# A minibinder for a Panacea domain-containing protein

The target, a Panacea domain-containing protein from Alphaproteobacteria: MTYSAIKIANRLLEIAEESNGEIDPLKLIKLVYISHGWSFPVLGRALINDRIEAWQYGPVIPKLYHAIKKYRADPVTEKIEGDRDSSRISKEDDDLLREVYSVYGKFSGGQLSNLTHKSGTPWDVTWNENGKNSEISNDLIKQHYGRLAAR

The starting minibinder, 88 residues long: MKRVSIYMLFQAVIEAGKEAGFSEEEIEELAKVYEKAMKEVMFGDDNGGDDFEKSSDDILKEVIKVLPQLKEPLEKVRKLFLKLLALQ

The site has two regions. The binder's second helix lies across target D24, P25, L26, I29, Y65, K69, R72 and A73, while its N-terminal loop and first helix meet target N114, H117, W123 and W127. Both segments reach target Y57, next to Q56.

All structures here are models, and whether an edit strengthens, weakens or maintains binding is computed, not measured. Each candidate is made from, and compared with, the baseline: the best design so far.

## Candidate 1: F43Q/G44Q

Binder F43, in the second helix, nestles among target P25, L26, I29, Y65, K69 and R72. Binder G44, in the following loop, grazes target R72. The variant is predicted to lose much of its affinity, and no reliable complex emerges. Polar glutamine probably suits this largely nonpolar pocket poorly, although losing the flexible glycine may also matter.

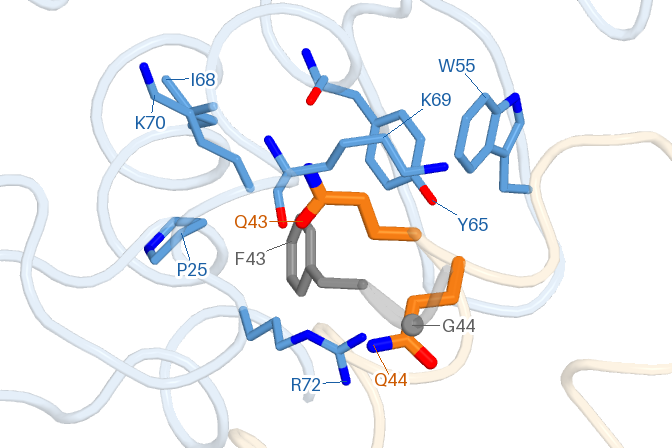
F43Q/G44Q overlaid on the baseline pose near target P25, Y65, K69 and R72, with old side chains gray, new ones orange and target residues blue. Only one of the repeated predictions is pictured each time, with dashes for its possible hydrogen bonds; the text goes by what most predictions agree on, which may be fewer bonds.

## Candidate 2: R3Y/F43M/G49I

Binder R3, in the N-terminal loop, rests against target W127 and hydrogen-bonds to its backbone. Binder F43 fills its pocket, and loop residue G49 brushes target W55. If these edits are made, binding is likely to be far poorer. The placement becomes uncertain. Methionine is hydrophobic but lacks a flat ring, one possible cause among three changes.

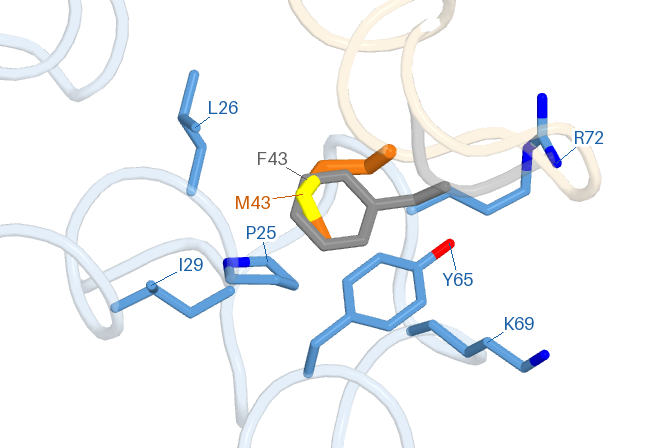
F43M among target P25, L26, I29, Y65, K69 and R72.

## Candidate 3: I6Y/F43P

Binder I6, in the first helix, touches target Y57 and H117 and shares a backbone hydrogen bond with Q56. It changes together with the pocket residue F43. The computed verdict is severe impairment, with no dependable binding geometry. Proline offers less surface than phenylalanine and may distort the helix, while tyrosine could crowd position 6.

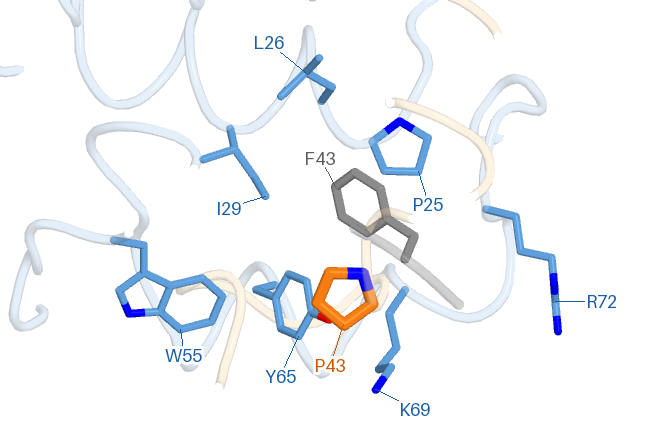
F43P overlaid on the baseline pose near target P25, L26, I29 and Y65.

## Candidate 4: Y7F/F43Y/K54S

Binder Y7 leans on target N114 and H117, binder F43 occupies the pocket, and the backbone of binder K54, in the third helix, bonds to target Q56. The variant is expected to lose affinity heavily, and its position is unresolved. Tyrosine keeps the ring at 43, so the pocket may lack room or a partner for a hydroxyl, though the other edits could be responsible.

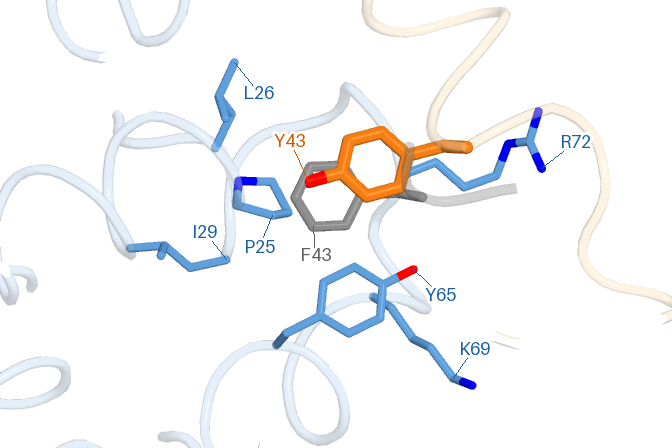
F43Y among target P25, L26, I29, Y65, K69 and R72.

## Candidate 5: E35R/F43L

Binder E35, on the same helix as the pocket residue F43, hydrogen-bonds to target S108 and touches G110. With both replaced, binding is likely to be much poorer. No trustworthy complex is found. Leucine may underfill the pocket, and arginine cannot accept hydrogen bonds as glutamate does.

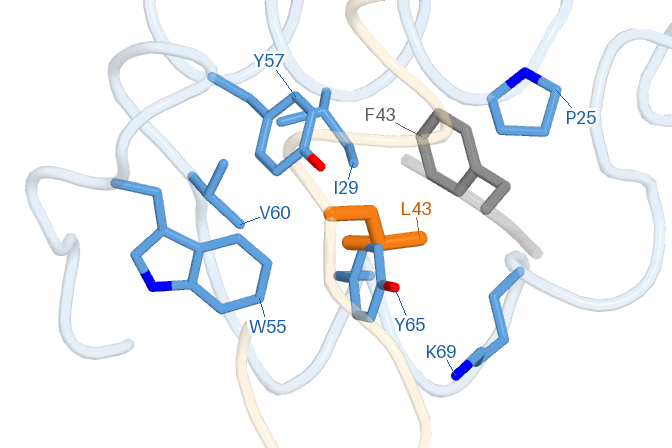
F43L overlaid on the baseline pose near target P25, I29, Y57 and Y65.

## Candidate 6: I6D/K54N

Binder I6 touches target Y57 and H117, and both I6 and binder K54 use their backbones to bond to target Q56. The predicted verdict is essentially no change, so the baseline stays.

Both backbone bonds survive. Binder D6 keeps target Y57 but leaves H117, while binder N54 gains contact and a hydrogen bond with Y57. Binder V4 and E53 lose their links to target Q56 and W127, respectively. Gains and losses plausibly cancel.

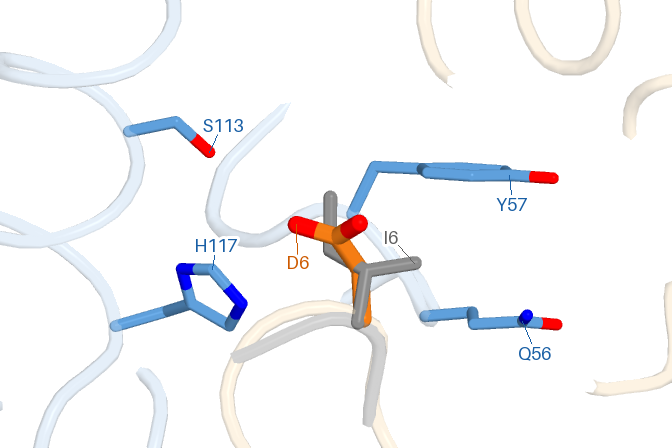
I6D beside target Q56, Y57, S113 and H117.

## Candidate 7: S5F/G48N

Binder S5, in the N-terminal loop, touches target W123. Binder G48, in the loop after the second helix, skims target W55, Y65, H66 and K69. The variant is predicted to gain considerable affinity, and it becomes the baseline.

Binder F5 reaches target Q56, H117, W123 and W127, while N48 has no lasting partner. Binder R3, D50 and S55 gain links to target N128, K132 and Q56, respectively, although V4, F10 and E53 lose contacts. A ring among aromatic neighbours is a plausible benefit, but the edits are not separated.

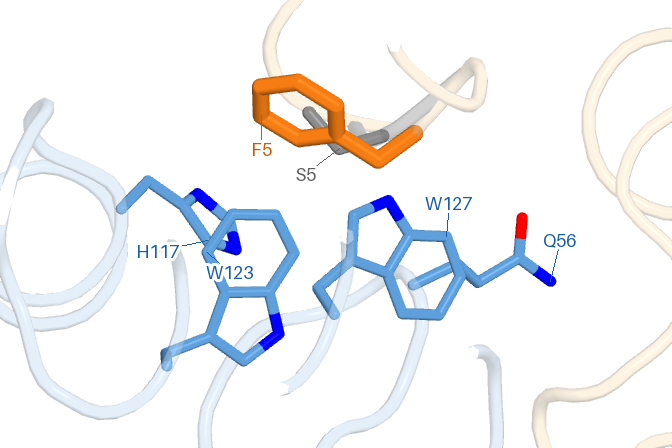
S5F among target Q56, H117, W123 and W127.

## Candidate 8: K39E/V41N/D50N

In the binder's second helix, K39 forms a salt bridge with target D24 and touches L26 and A73, while V41 grazes target Y57. Binder D50, in a loop, touches and bonds to target K132. If these edits are made, binding is likely to be far poorer.

Binder E39 now puts negative charge beside target D24. Binder N41 and N50 hydrogen-bond to target Y57 and N133, respectively, but binder I6 loses its bond to Q56 and E35 leaves G110. Repulsion probably contributes to outweighing the new bonds.

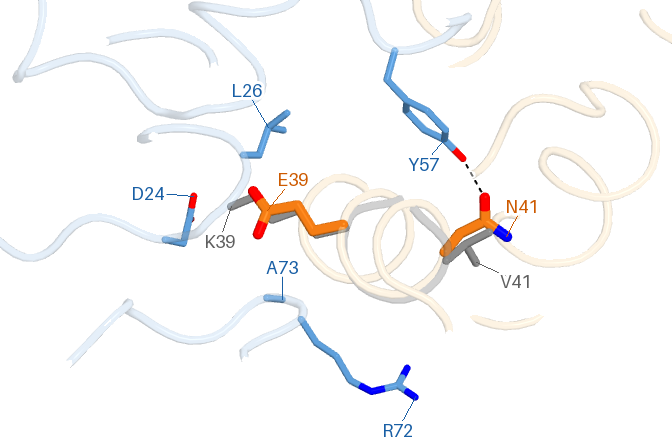
K39E/V41N near target D24, L26, Y57, R72 and A73.

## Candidate 9: V4A/F52W/S55A

Binder V4 brushes target W127. In the binder's third helix, F52 grazes target Q56, and S55 hydrogen-bonds to Q56 and Y57. The modelled verdict is marked impairment.

Binder A4 now meets target Q56, H117 and W123, W52 lies against target Q56 and W127, and A55 loses the serine's bonds. Binder K2 loses a salt bridge with target D124, and R3 loses contacts with W127 and N128. The bulky tryptophan may displace the N-terminal loop.

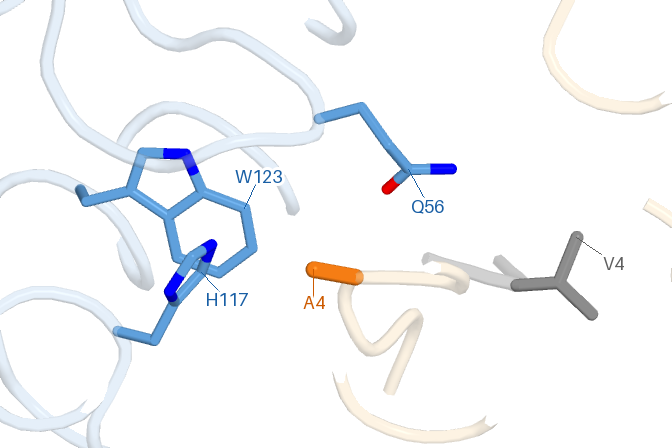
V4A near target Q56, H117 and W123, with the old binder overlaid on the new pose.

## Candidate 10: R3N/F5W/G49I

Binder R3 bonds to target W127 and N128 and touches G131. Binder F5 sits among target Q56, H117, W123 and W127, and G49 skims Q56 and Y57. The variant is predicted to lose a great deal of affinity.

Binder N3 has no lasting contact, W5 only grazes target Q56, and the salt bridge from binder K2 disappears, as do the bonds from I6 and S55 to Q56. Binder I49 gains target W55, Y57 and Y65, apparently too little to offset a loosened N-terminal loop.

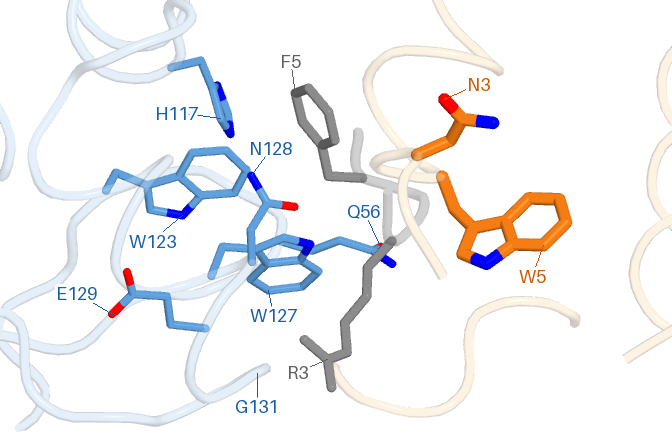
R3N/F5W near target Q56, H117, W123, W127 and N128.

## Candidate 11: Y34F/N48G

Neither binder Y34, in the second helix, nor loop residue N48 touches the target consistently. If both are changed, binding is likely to be better, and this candidate becomes the baseline.

The new residues also lack steady partners, and binder K39 loses some contact with target D24 while keeping the salt bridge. The contacts do not explain the gain. Effects on the binder's fold or loop flexibility are possible.

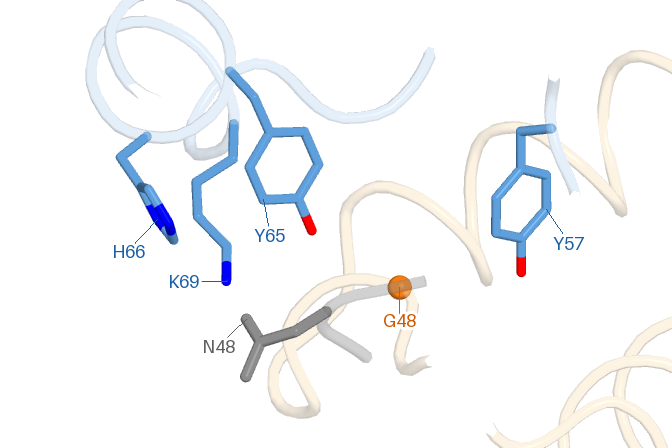
N48G near target Y57, Y65, H66 and K69.

## Candidate 12: E40K/F43I

Binder E40 forms a salt bridge with target R72 and touches A73, one helical turn from F43 in its pocket. The predicted verdict is severe impairment, with no credible placement. Lysine would face a like charge, and branched isoleucine probably cannot reproduce the ring's fit.

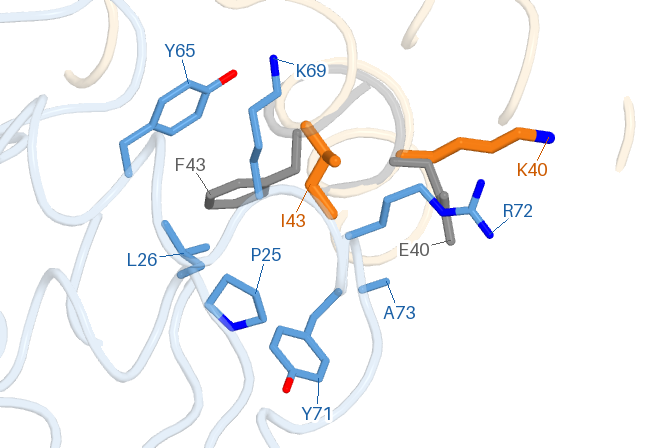
E40K/F43I overlaid on the baseline pose near target Y65, K69, R72 and A73.

## Candidate 13: F5S/S55A/E62I

Binder F5 touches target Q56, H117, W123 and W127, binder S55 bonds to target Q56 and Y57, and binder E62, in the third helix, has no regular partner. The variant is expected to gain affinity, and it becomes the baseline.

Binder S5 keeps both target tryptophans, and V4 gains a backbone bond to W127. Binder A55 only skims the target, and I62 makes no steady contact. Serine may let the loop settle closer, or the other edits may favor the third helix. The ring at 5 is evidently dispensable here, and S55A alone seems unlikely to explain candidate 9.

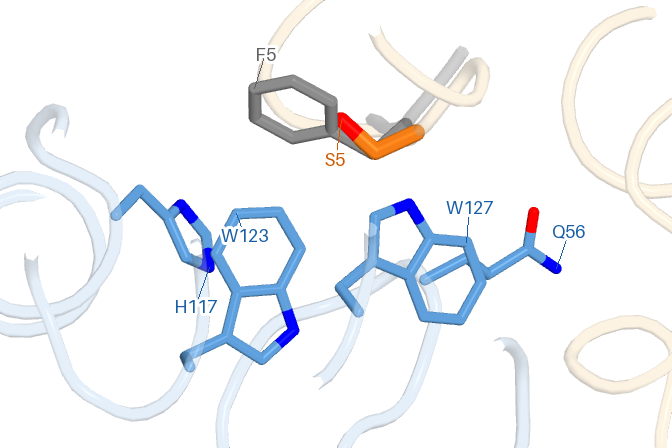
F5S among target Q56, H117, W123 and W127.

## Candidate 14: V4I/E40Y

The backbone of binder V4 bonds to target W127, and binder E40 pairs with target R72. If these edits are made, binding is likely to be comparable, so the baseline stays.

Binder I4 keeps the backbone bond, and Y40 lies against target R72 and A73. Binder R3 adds contact with target N128, and G48 bonds to Y57. These gains may compensate for the lost salt bridge.

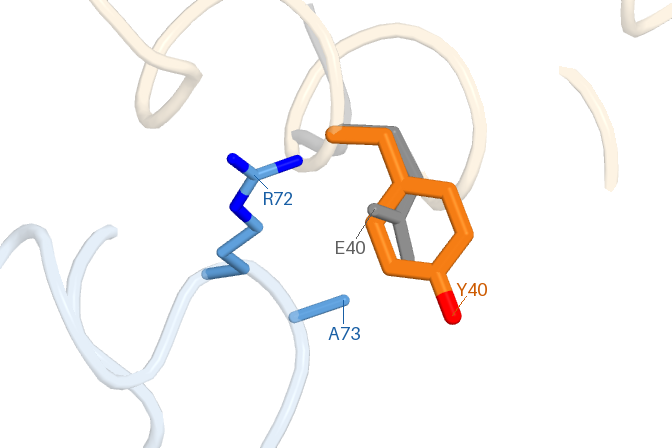
E40Y beside target R72 and A73.

## Candidate 15: R3W/F43L

Binder R3 holds target W127, N128 and G131, while binder F43 fills the pocket. The computed verdict is strong impairment, and the complex is ill-defined. Leucine at 43 has now accompanied this result with different partner edits, which points toward the pocket, though losing arginine may add to the cost.

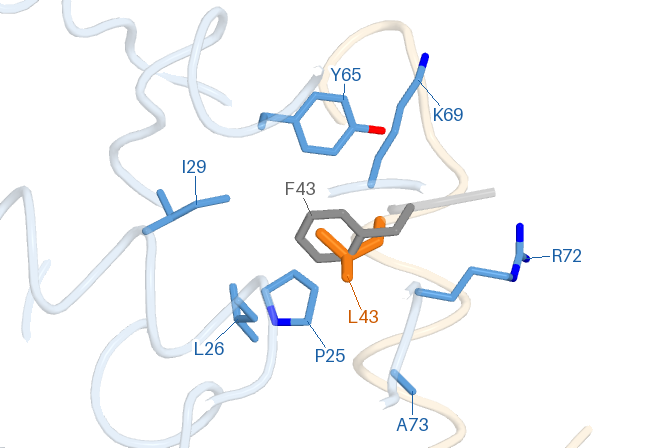
F43L among target P25, L26, I29, Y65, K69 and R72.

## Candidate 16: I6A/G44Y

Binder I6 touches target Q56 and Y57 and bonds to the Q56 backbone. Binder G44 brushes target K69 and R72. The variant is predicted to lose much of its affinity.

Binder A6 keeps the bond and target Y57, and Y44 touches and hydrogen-bonds to target R72. However, binder M42 loses its bond to target Y65, F43 leaves L26, and V4 switches from W127 to Q56. Since position 6 tolerated aspartate in candidate 6, a likelier cause is Y44 shifting the end of the second helix.

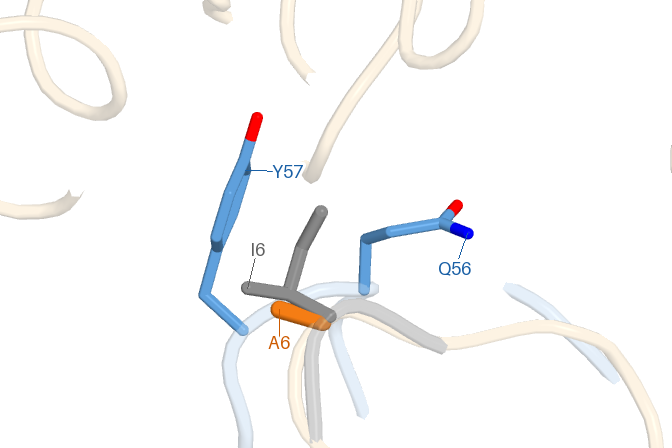
I6A beside target Q56 and Y57.

## Candidate 17: K39Y/G48S

Binder K39 pairs with target D24 and touches L26 and A73, while binder G48 grazes target Y57. If these edits are made, binding is likely to be poorer.

Binder Y39 keeps all three neighbours but trades the salt bridge for a hydrogen bond, and S48 has no steady partner. Binder E40 also loses its salt bridge with target R72. Weaker charge pairing probably outweighs the added contact between binder R3 and target N128.

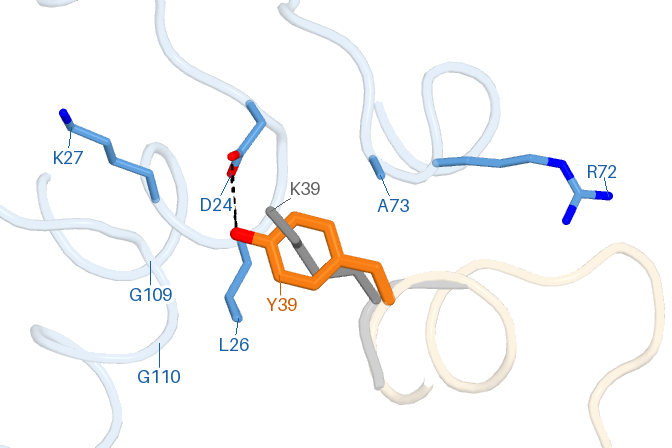
K39Y near target D24, L26, R72 and A73.

## Candidate 18: K39E/M42N

Binder K39 pairs with target D24. Binder M42 lies against target L26, Y57 and Y65, with a backbone bond to Y65. The predicted verdict is severe impairment, with no reliable complex. Charge repulsion and the loss of a long hydrophobic side chain probably compound each other.

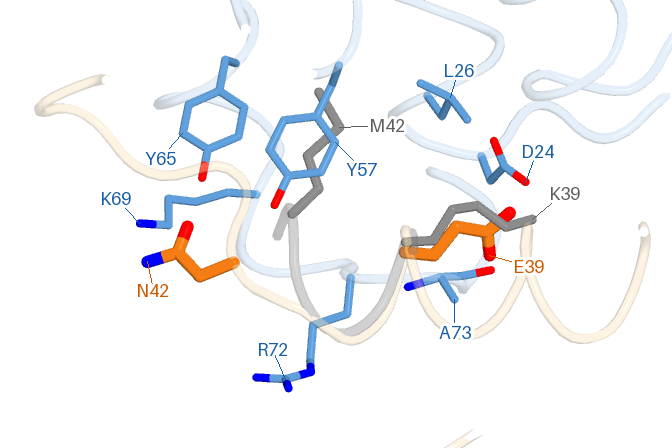
K39E/M42N overlaid on the baseline pose near target D24, L26, Y57 and Y65.

## The final design

The best design overall is candidate 13: MKRVSIYMLFQAVIEAGKEAGFSEEEIEELAKVFEKAMKEVMFGDDNGGDDFEKASDDILKIVIKVLPQLKEPLEKVRKLFLKLLALQ

It has a confidently modelled interface and is predicted to bind far better than the start. Positions 5 and 48 have reverted, leaving Y34F/S55A/E62I. None of these residues makes substantial target contact, so their benefit is presumably indirect.

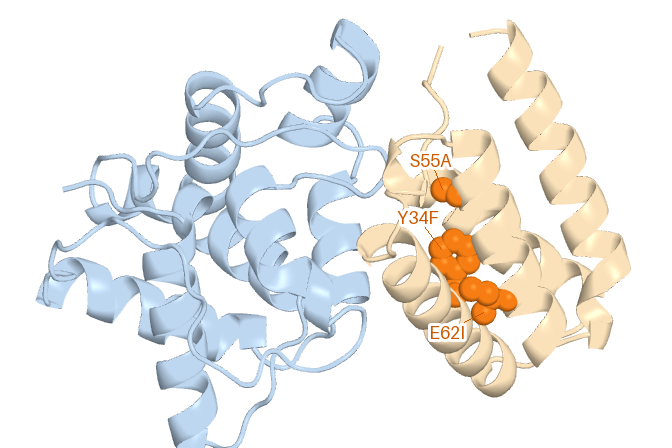
The final complex, with the target pale blue, the binder pale orange and side chains that differ from the start shown as orange spheres.

## What this target wants

The predictions favor phenylalanine at binder position 43, in the pocket formed by target P25, L26, I29, Y65, K69 and R72. Every candidate replacing it loses a reliable complex, although each carries other edits too. Nearby, they favor hydrophobic M42 against target L26, Y57 and Y65, and positive K39 opposite target D24. Binder position 40 can meet target R72 with either glutamate or tyrosine.

In the other region, they favor binder R3 along target W127 and N128, with K2 paired to D124 and backbone bonds from positions 4 and 6 to target W127 and Q56. Serine suffices at binder position 5, and the side chains at 4 and 6 allow some variation.

The models argue against negative charge at binder position 39 and, less clearly, positive charge at 40, bulky replacements for G44 and G49, and tryptophan at 3, 5 or 52. New contacts appear to be worth little when they unsettle the second helix or the N-terminal loop.